# Fitting an antibody to an Imm1 family immunity protein

A surface that mixes charged and hydrophobic side chains poses a chemical problem: a binder must cover the nonpolar groups without stranding the charges away from water or a partner. A largely helical site on an Imm1 family immunity protein from Mesorhizobium presented this problem to an antibody Fv. All structures and effects on binding described here came from computation, and none from experiment.

Target sequence: MSHPNFIVRAVIDDWHGNLLSDEEVLVPSIEVISDLVGLLNADDRTIVSLFGRNGSSLTIGGGGDRYIVFVSTPDENLWNLTSERSETEKNIVLKIGGQEGDFSTRQIIDRTLAMYAIRSFFTDGTLQPADRWEKQT

Starting antibody: VH: QVQLVQSGAEVKKPGASVKVSCKASGYSFEDSSMHWVRQAPGQRLEWMGDIDIFLDETGYNQKFKGRVTITRDTSASTAYMELSSLRSEDTAVYYCARSWFYVLASWGQGTLVTVSS VL: DIVMTQSPLSLPVTPGEPASISCRSRQSLLDIQGNSRLAWYLQKPGQSPQLLIYKASNRFSGVPDRFSGSGSGTDFTLKISRVEAEDVGVYYCFQYLETPYTFGGGTKLEIK

Backbone model:
């Protein structure tokens, strides 16, 4: 690594029944971020938060190749990563942050796209692919 | 299930080079690091170097200065280690290993390289 | 290079009895978060090393609970509460704090 990491901190949840025990990794490498995402199982490990040097954060939740991905920017805007699945016949239930939520299929991101977005955020905090990020109003 | 499958045993003459392959499956190869470790007969394990697959960045044990080259082919989920200017002292089993939370958690089966005249 | 020293070099054990292996590093293995980057491996005859313990005390998935690791900083111990025949092999400690990563000299566990 010849330049400072953009991501300064990562946190993953760890549920023991109703008891939450967060785990933190300082200045994680991309390999460790990928390992954290690999722990997500939509059950007792449901959310990973990545904190950028500029105060932005990327959150990935879910597991089992079905994820929700969003970024909070320092100006308090939320950006949601969307899939090309525009047809929604029924919502998908995912446990995020220890609680079940209903999400449209357009919000559900596979691991390949999630990791692509994470790599871009890891490198310099950019939101890639740009046409898949939607500002939440 | 993580698997690392290495190329077969090799017999080389001093001064030659050897290139060992390590094919990975069962995890996100592109987002991981691959390490190479060798073990000469009756000796301890010895770390040779690593490659950050995503960044294509390598680090080497200075003991092998200039003789070891680690590369990867992401489309084939395969890492390679090449050791040049072989000596009889390079006779060893060579292992690839995948990092997991910085530790070497999954290992290939090993590749015996024999250097003899 | 961080020198890793193990003792004993050879450890004959009667089946069912406990075993204890010591590892000492010349430098602290504490990372910036206060975790010790120390691992224990077992290499059974003719096999690749297998990870037993990471972060000094965390058991890797699938490792029997008779294996436990302890210690922090520079002084570490691997314990086997009740040795079984399948535990025969060479045990290595390993530091993964800074490159070059280094292994201890090994402890050969044998059934007597």
């Amino acid at each position: 690594m010849s330049h400072p990491n953009f991501i300064v901190r990562a946190v993953i949840d760890d549920w023991h029944g109703n008891l939450l025990s967060d785990e933190e990794v300082l200045v994680p490498s991309i390999e460790v971020i990928s390992d954290l995402v690999g722990l997500l199982n939509a059950d007792d490990r449901t959310i990973v938060s990545l904190f950028g040097r500029n105060g932005s954060s990327l959150t990935i939740g879910g597991g089992g190749d079905r994820y929700i991905v969003f970024v909070s920017t320092p100006d308090e805007n939320l950006w949601n990563l969307t899939s090309e699945r525009s047809e929604t016949e029924k919502n998908i239930v995912l446990k995020i942050g220890g609680q079940e939520g209903d999400f449209s299929t357009r919000q559900i991101i596979d691991r390949t796209l999630a990791m692509y977005a994470i790599r871009s955020f890891f490198t310099d905090g950019t939101l890639q692919p740009a046409d898949r990020w939607e500002k939440q109003t | 299930q993580v698997q690392l499958v290495q190329s077969g045993a090799e017999v080389k003459k001093p001064g030659a080079s050897v290139k060992v392959s390590c094919k990975a499956s069962g995890y996100s190869f592109e987002d991981s690091s691959m390490h190479w470790v060798r073990q000469a007969p009756g000796q301890r394990l010895e770390w040779m170097g690593d490659i950050d697959i995503f960044l294509d960045e390598t680090g080497y044990n200075q003991k092998f200065k200039g003789r070891v080259t680690i590369t990867r082919d992401t489309s084939a989920s395969t890492a390679y280690m090449e050791l040049s200017s072989l000596r009889s002292e390079d006779t060893a089993v060579y292992y690839c290993a995948r990092s997991w939370f910085y530790v070497l958690a999954s290992w290939g089966q090993g590749t015996l390289v024999t250097v003899s005249s | 290079d961080i020198v890793m020293t193990q003792s004993p070099l050879s450890l004959p054990v009667t089946p069912g009895e406990p075993a204890s292996i010591s590892c000492r590093s010349r430098q602290s293995l504490l990372d910036i978060q206060g975790n010790s980057r120390l691992a224990w491996y077992l290499q059974k005859p003719g096999q690749s090393p297998q990870l037993l313990i990471y972060k000094a005390s965390n058991r890797f998935s699938g490792v029997p609970d008779r294996f436990s690791g302890s210690g922090s900083g520079t002084d570490f111990t691997l314990k086997i509460s009740r040795v079984e025949a399948e535990d025969v092999g060479v045990y290595y400690c390993f530091q993964y704090l800074e490159t070059p990563y280094t292994f201890g000299g090994g402890t050969k566990l044998e059934i007597k």

Residues are numbered sequentially along each chain, not by an antibody convention. Each round mutated the running best, initially the starting antibody.

## The third heavy loop and the flanking loops

Round 1 combined heavy E57->S and F101->L. Heavy E57 only grazed target M1, whereas F101 lay against target V32, D35, L36 and L39 and made a backbone hydrogen bond to D35. The variant scored far below the start and could not be placed reliably on the target. Leucine may have covered the patch less well than the ring, although neither mutation was tested alone.

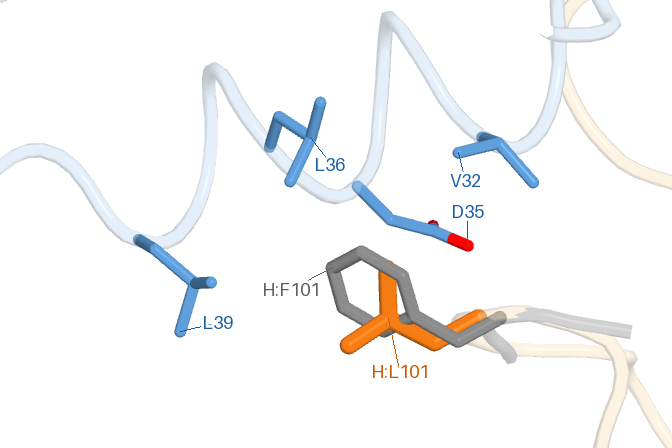
Heavy F101->L is shown with the old side chain in gray, the new one in orange, and target V32, D35, L36 and L39 in blue. Each close-up shows one of several predicted models, with close polar atoms joined by dashes; the text goes by what most predictions agree on, which may be fewer bonds.

Round 2 paired heavy Y102->N with light I32->V. The tyrosine had rested on target V32, and the isoleucine had brushed target L26. Predicted affinity decreased. Heavy N102 scarcely reached target E31 and V32, light V32 had no stable contact, and light Q33 lost its hold on target V25 and L26. Shortening the side chains probably loosened this edge of the interface.

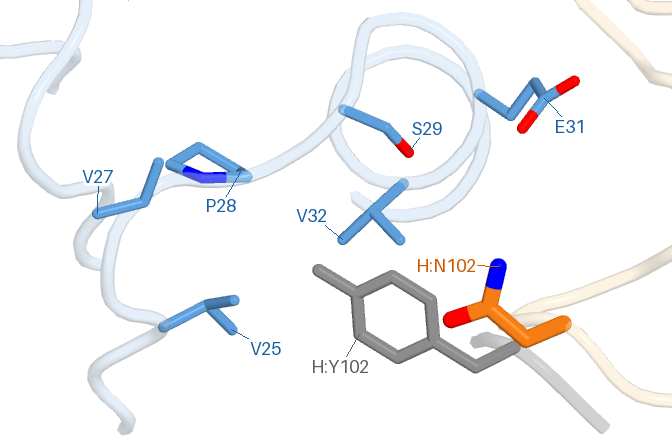
Heavy Y102->N is shown near target V27, P28, S29, E31 and V32.

Round 3 introduced heavy L55->R, where leucine had no lasting contact, and heavy S99->A, where serine skimmed target D35. The pair scored above the start and became the running best. Heavy R55 lay against target F122, while A99 lightly touched target E31 and D35. Heavy D31 traded packing with target S34 and M115 for packing with I30 and a backbone-to-backbone hydrogen bond with E31. This reseating may explain the gain, but either mutation could have caused it.

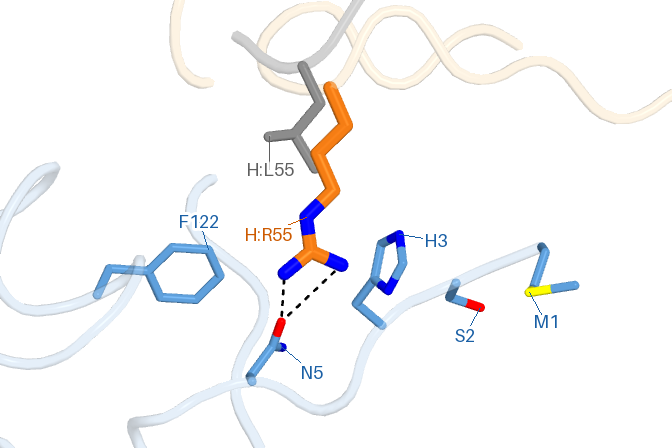
Heavy L55->R is shown with target H3, N5 and F122.

In round 4, heavy E57->W changed the residue grazing target M1, and heavy F101->N replaced the ring covering target V32, D35, L36 and L39. Predicted affinity decreased sharply, and no dependable binding orientation emerged. With round 1, this suggested that the patch needed a broad nonpolar side chain, though position 57 had changed both times.

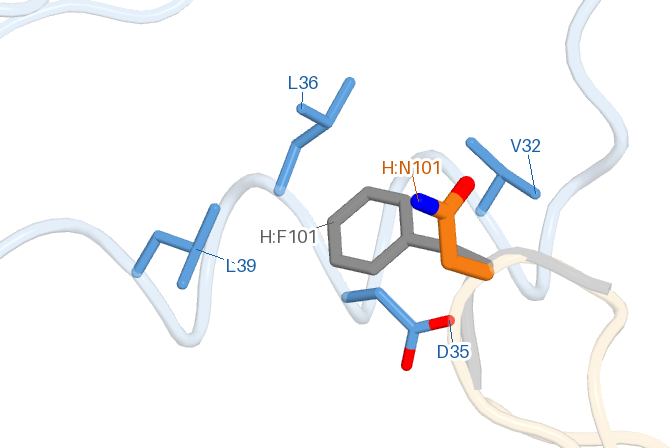
Heavy F101->N, laid onto the earlier design's pose, is shown with target V32, D35, L36 and L39.

## Around target E31 and D35

Round 5 tried heavy R55->D and A99->G, replacing the arginine on target F122 and the alanine skirting target E31 and D35. The variant scored about level with the running best, which was retained. Heavy D55 made no steady contact, G99 kept the faint contacts of alanine, and heavy S33 lost a backbone hydrogen bond to target E31. Unless glycine compensated, the arginine's packing contributed little.

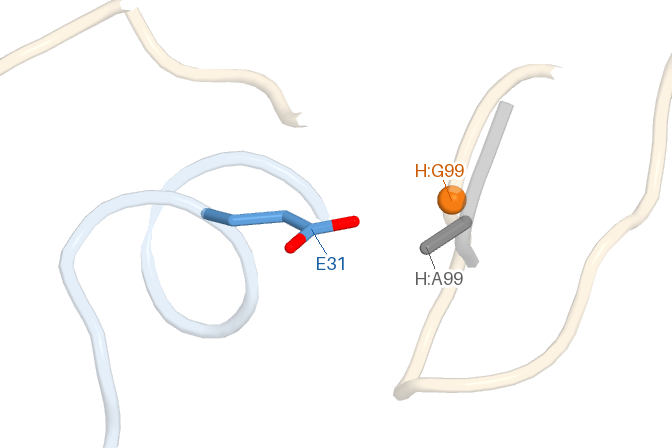
Heavy A99->G is shown beside target E31.

Round 6 made the single mutation heavy S33->N at a serine hydrogen-bonded to target E31. It scored below the running best. Asparagine still bonded to E31 and pressed against it, but heavy D31 lost its contact with target I30 and its backbone bond with E31, and heavy F54 left target F122. The larger side chain seemingly pushed its neighbors out of position.

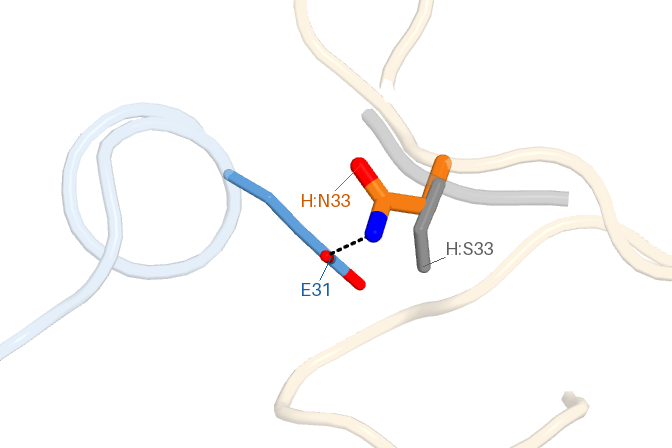
Heavy S33->N is shown next to target E31.

Heavy A99->N and W100->R came together in round 7. Alanine had only marginal contact with target E31 and D35, while tryptophan leaned on D35. A large decrease in predicted affinity followed, with no trustworthy model of the complex. Arginine might seem a natural partner for aspartate, but losing the flat indole, or crowding position 99, may have outweighed any attraction.

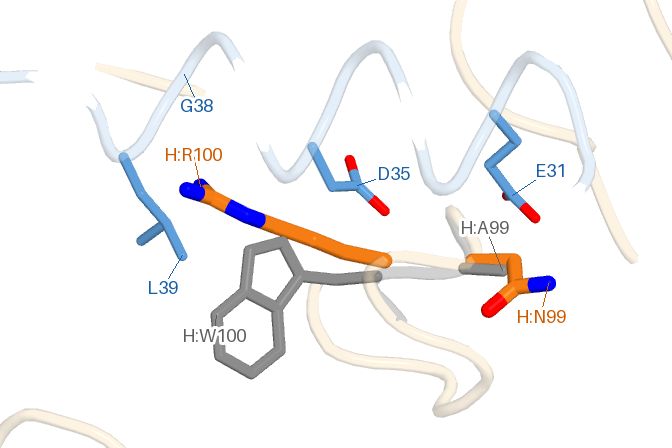
Heavy W100->R and A99->N, laid onto the earlier design's pose, are shown with target E31, D35, G38 and L39.

Round 8 combined heavy S33->Y and R98->I, altering the serine bonded to target E31 and an arginine salt-bridged to target D35. Predicted affinity decreased. Heavy Y33 packed against E31 and kept a backbone hydrogen bond to it, and heavy R55 reached target H3, but I98 found no stable partner. The missing salt bridge was a plausible cause, as was the added bulk at position 33.

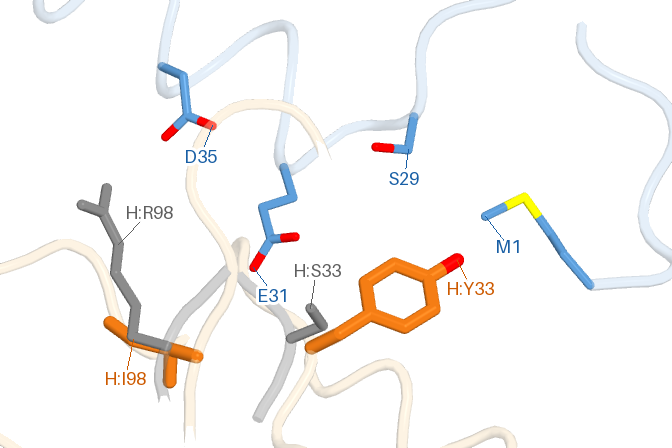
Heavy S33->Y and R98->I are shown with target M1, S29, E31 and D35.

## The first heavy loop and target R119

Round 9 introduced heavy E30->R and M34->T. The glutamate had packed against target R119 and formed a salt bridge with it, while the methionine had no persistent target contact. This variant scored above the running best and replaced it. Heavy R30 still lay against R119 despite their like charges, and T34 stayed off the target. Heavy S33 lost its hydrogen bonds to target E31, while heavy F101 gained a backbone bond to E31 and heavy Y102 bonded to the backbone of target S29. The benefit therefore appeared to be indirect.

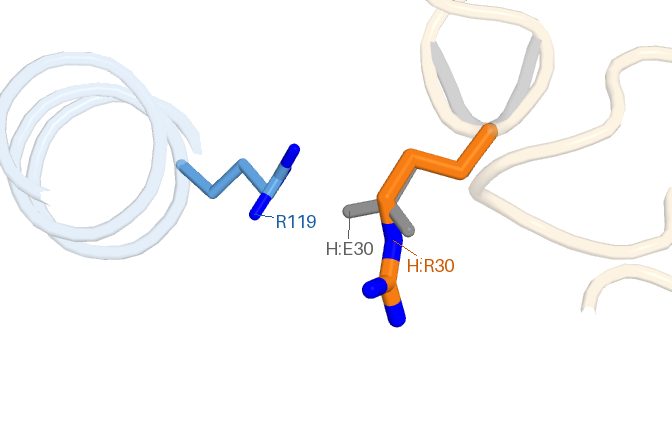
Heavy E30->R is shown beside target R119.

Round 10 applied heavy R30->E alone, reverting the arginine that lay against target R119. Predicted affinity was essentially unchanged, and the running best kept R30. The salt bridge returned without evident benefit, perhaps because its attraction was offset by the cost of displacing water. Since this variant differed from the round 3 design only by heavy M34->T, that mutation probably accounted for the preceding gain, possibly by adjusting how the loops sat.

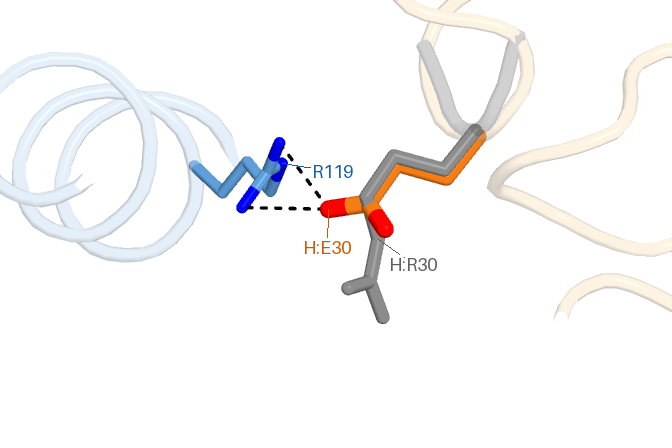
Heavy R30->E is shown with target R119.

Round 11 paired heavy D31->H with S32->N. Aspartate had packed against target I30, shared a backbone hydrogen bond with E31 and formed a salt bridge with R119, whereas serine merely brushed target E31. The variant scored far below the running best, and its placement was uncertain. This salt bridge may have mattered more than the one at position 30, or the larger side chains may have distorted the loop.

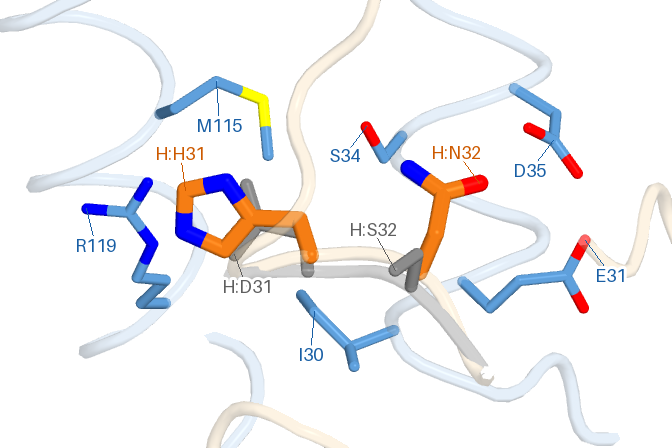
Heavy D31->H and S32->N, laid onto the earlier design's pose, are shown with target I30, E31, S34, M115 and R119.

Round 12 tested heavy S33->T, at a serine that by then only grazed target E31. Predicted affinity increased, and the mutation was carried forward. Threonine touched E31 just as lightly, so its own contacts did not explain the gain. Elsewhere, heavy R55 packed against target H3, heavy E57 hydrogen-bonded to that histidine, and heavy Y102 gained a backbone bond to target E31. An added methyl group may have settled the loops in a way that bulkier asparagine and tyrosine, tried in an earlier design, could not.

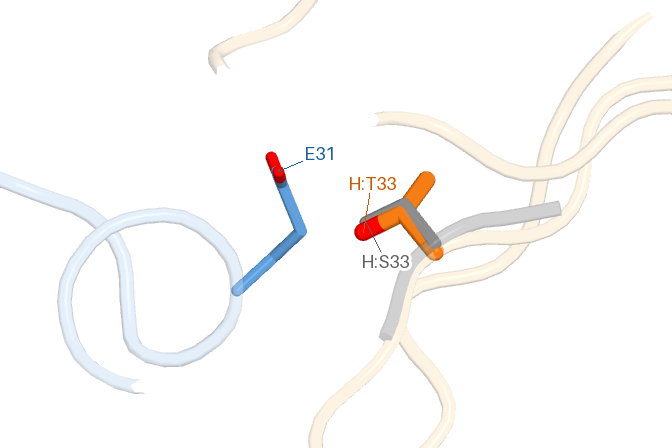
Heavy S33->T is shown near target E31.

## The aromatic residues of the second and third heavy loops

Round 13 combined heavy F54->Y and Y102->Q. Phenylalanine had nestled against target I30, R119 and F122, while tyrosine covered target V32 and hydrogen-bonded to S29 and E31. The pair scored below the running best. Heavy Y54 kept the packing and added hydrogen bonds to target T123 and the R119 backbone, but Q102 lost the S29 bond. Either losing tyrosine at 102 outweighed the additions, or burying a hydroxyl at 54 may have carried its own cost.

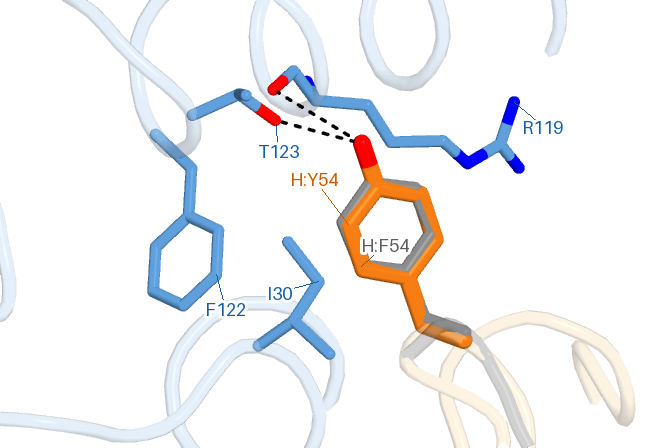
Heavy F54->Y is shown with target I30, R119, F122 and T123.

In round 14, heavy F54->D and Y102->F altered the same rings, one against target I30, R119 and F122, the other against S29, E31 and V32. Predicted affinity decreased greatly. Heavy F102 retained the V32 packing without the hydrogen bonds, and D54 made no lasting contact. Heavy R55 left target H3 and F122, and heavy D31 lost its backbone bond with target E31, although heavy T33 now bonded to that glutamate. Replacing a hydrophobic ring with a small charged group was probably the greater loss.

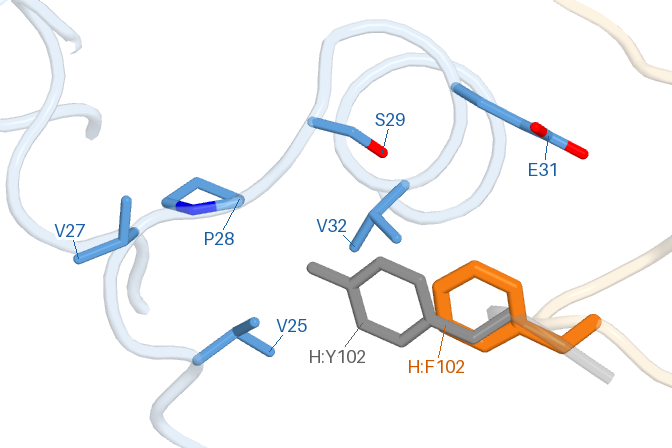
Heavy Y102->F is shown near target V27, P28, S29, E31 and V32.

Round 15 brought heavy R55->L and W100->E, replacing the residues resting on target H3 and F122 and on target D35, respectively. The result scored far below the running best and yielded no reliable pose. Leucine had been tolerated at 55 in the starting antibody, so suspicion fell on heavy E100, which removed the indole and would put a negative charge near target D35.

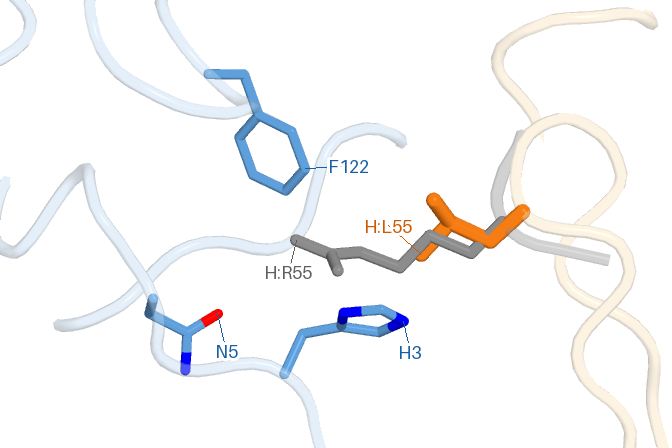
Heavy R55->L, laid onto the earlier design's pose, is shown with target H3, N5 and F122.

Round 16 joined heavy R30->N to F54->D. Both old residues had touched target R119, and the phenylalanine also met target I30 and F122. Predicted affinity decreased steeply. Heavy D54 formed a salt bridge with R119, which N30 hardly reached. As in round 14, heavy R55 lost its packing and heavy D31 its backbone bond. The salt bridge and new hydrogen bonds from heavy T33 and Y102 apparently could not replace the ring.

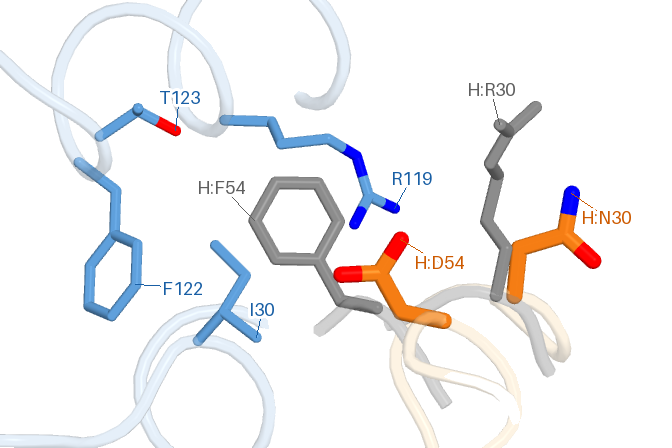
Heavy F54->D and R30->N are shown with target I30, R119, F122 and T123.

## The whole interface

The round 12 design was the best overall and scored far above the start, with a confidently predicted interface. It carried heavy E30->R, S33->T, M34->T, L55->R and S99->A, with the light chain unchanged.

Final antibody: VH: QVQLVQSGAEVKKPGASVKVSCKASGYSFRDSTTHWVRQAPGQRLEWMGDIDIFRDETGYNQKFKGRVTITRDTSASTAYMELSSLRSEDTAVYYCARAWFYVLASWGQGTLVTVSS VL: DIVMTQSPLSLPVTPGEPASISCRSRQSLLDIQGNSRLAWYLQKPGQSPQLLIYKASNRFSGVPDRFSGSGSGTDFTLKISRVEAEDVGVYYCFQYLETPYTFGGGTKLEIK

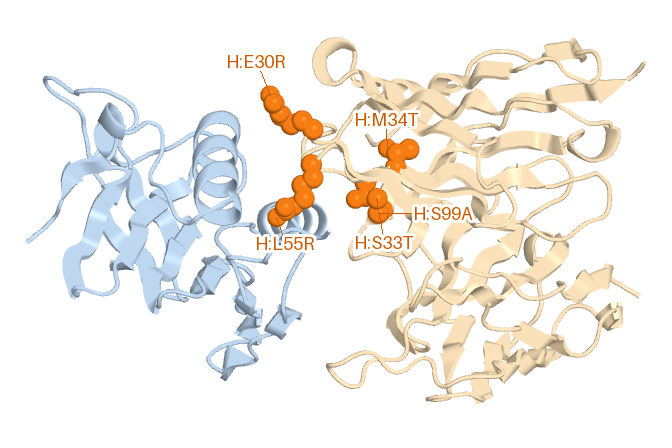
The final complex is shown with the target in pale blue, the binder in pale orange, and side chains that differ from the start as orange spheres.

The predictions favored aromatic side chains at four heavy positions: F101 over target V32, L36 and L39; W100 against D35; F54 among I30, R119 and F122; and Y102 on V32, with a hydrogen bond to the S29 backbone. Around these, they favored keeping heavy D31 paired with target R119, heavy R98 paired with target D35, and light Q33 bonded to the backbone of target E24 and L26. These preferences were inferred from contacts and paired mutations, so individual contributions remained uncertain.

Threonine was favored at heavy 33 and 34 despite little or no target contact. Small residues suited heavy 99, while heavy 30 and 55 tolerated either charge. The predictions argued against extra bulk at heavy 33 and, most strongly, against trading the aromatic rings for smaller or charged side chains, even where a new salt bridge could form.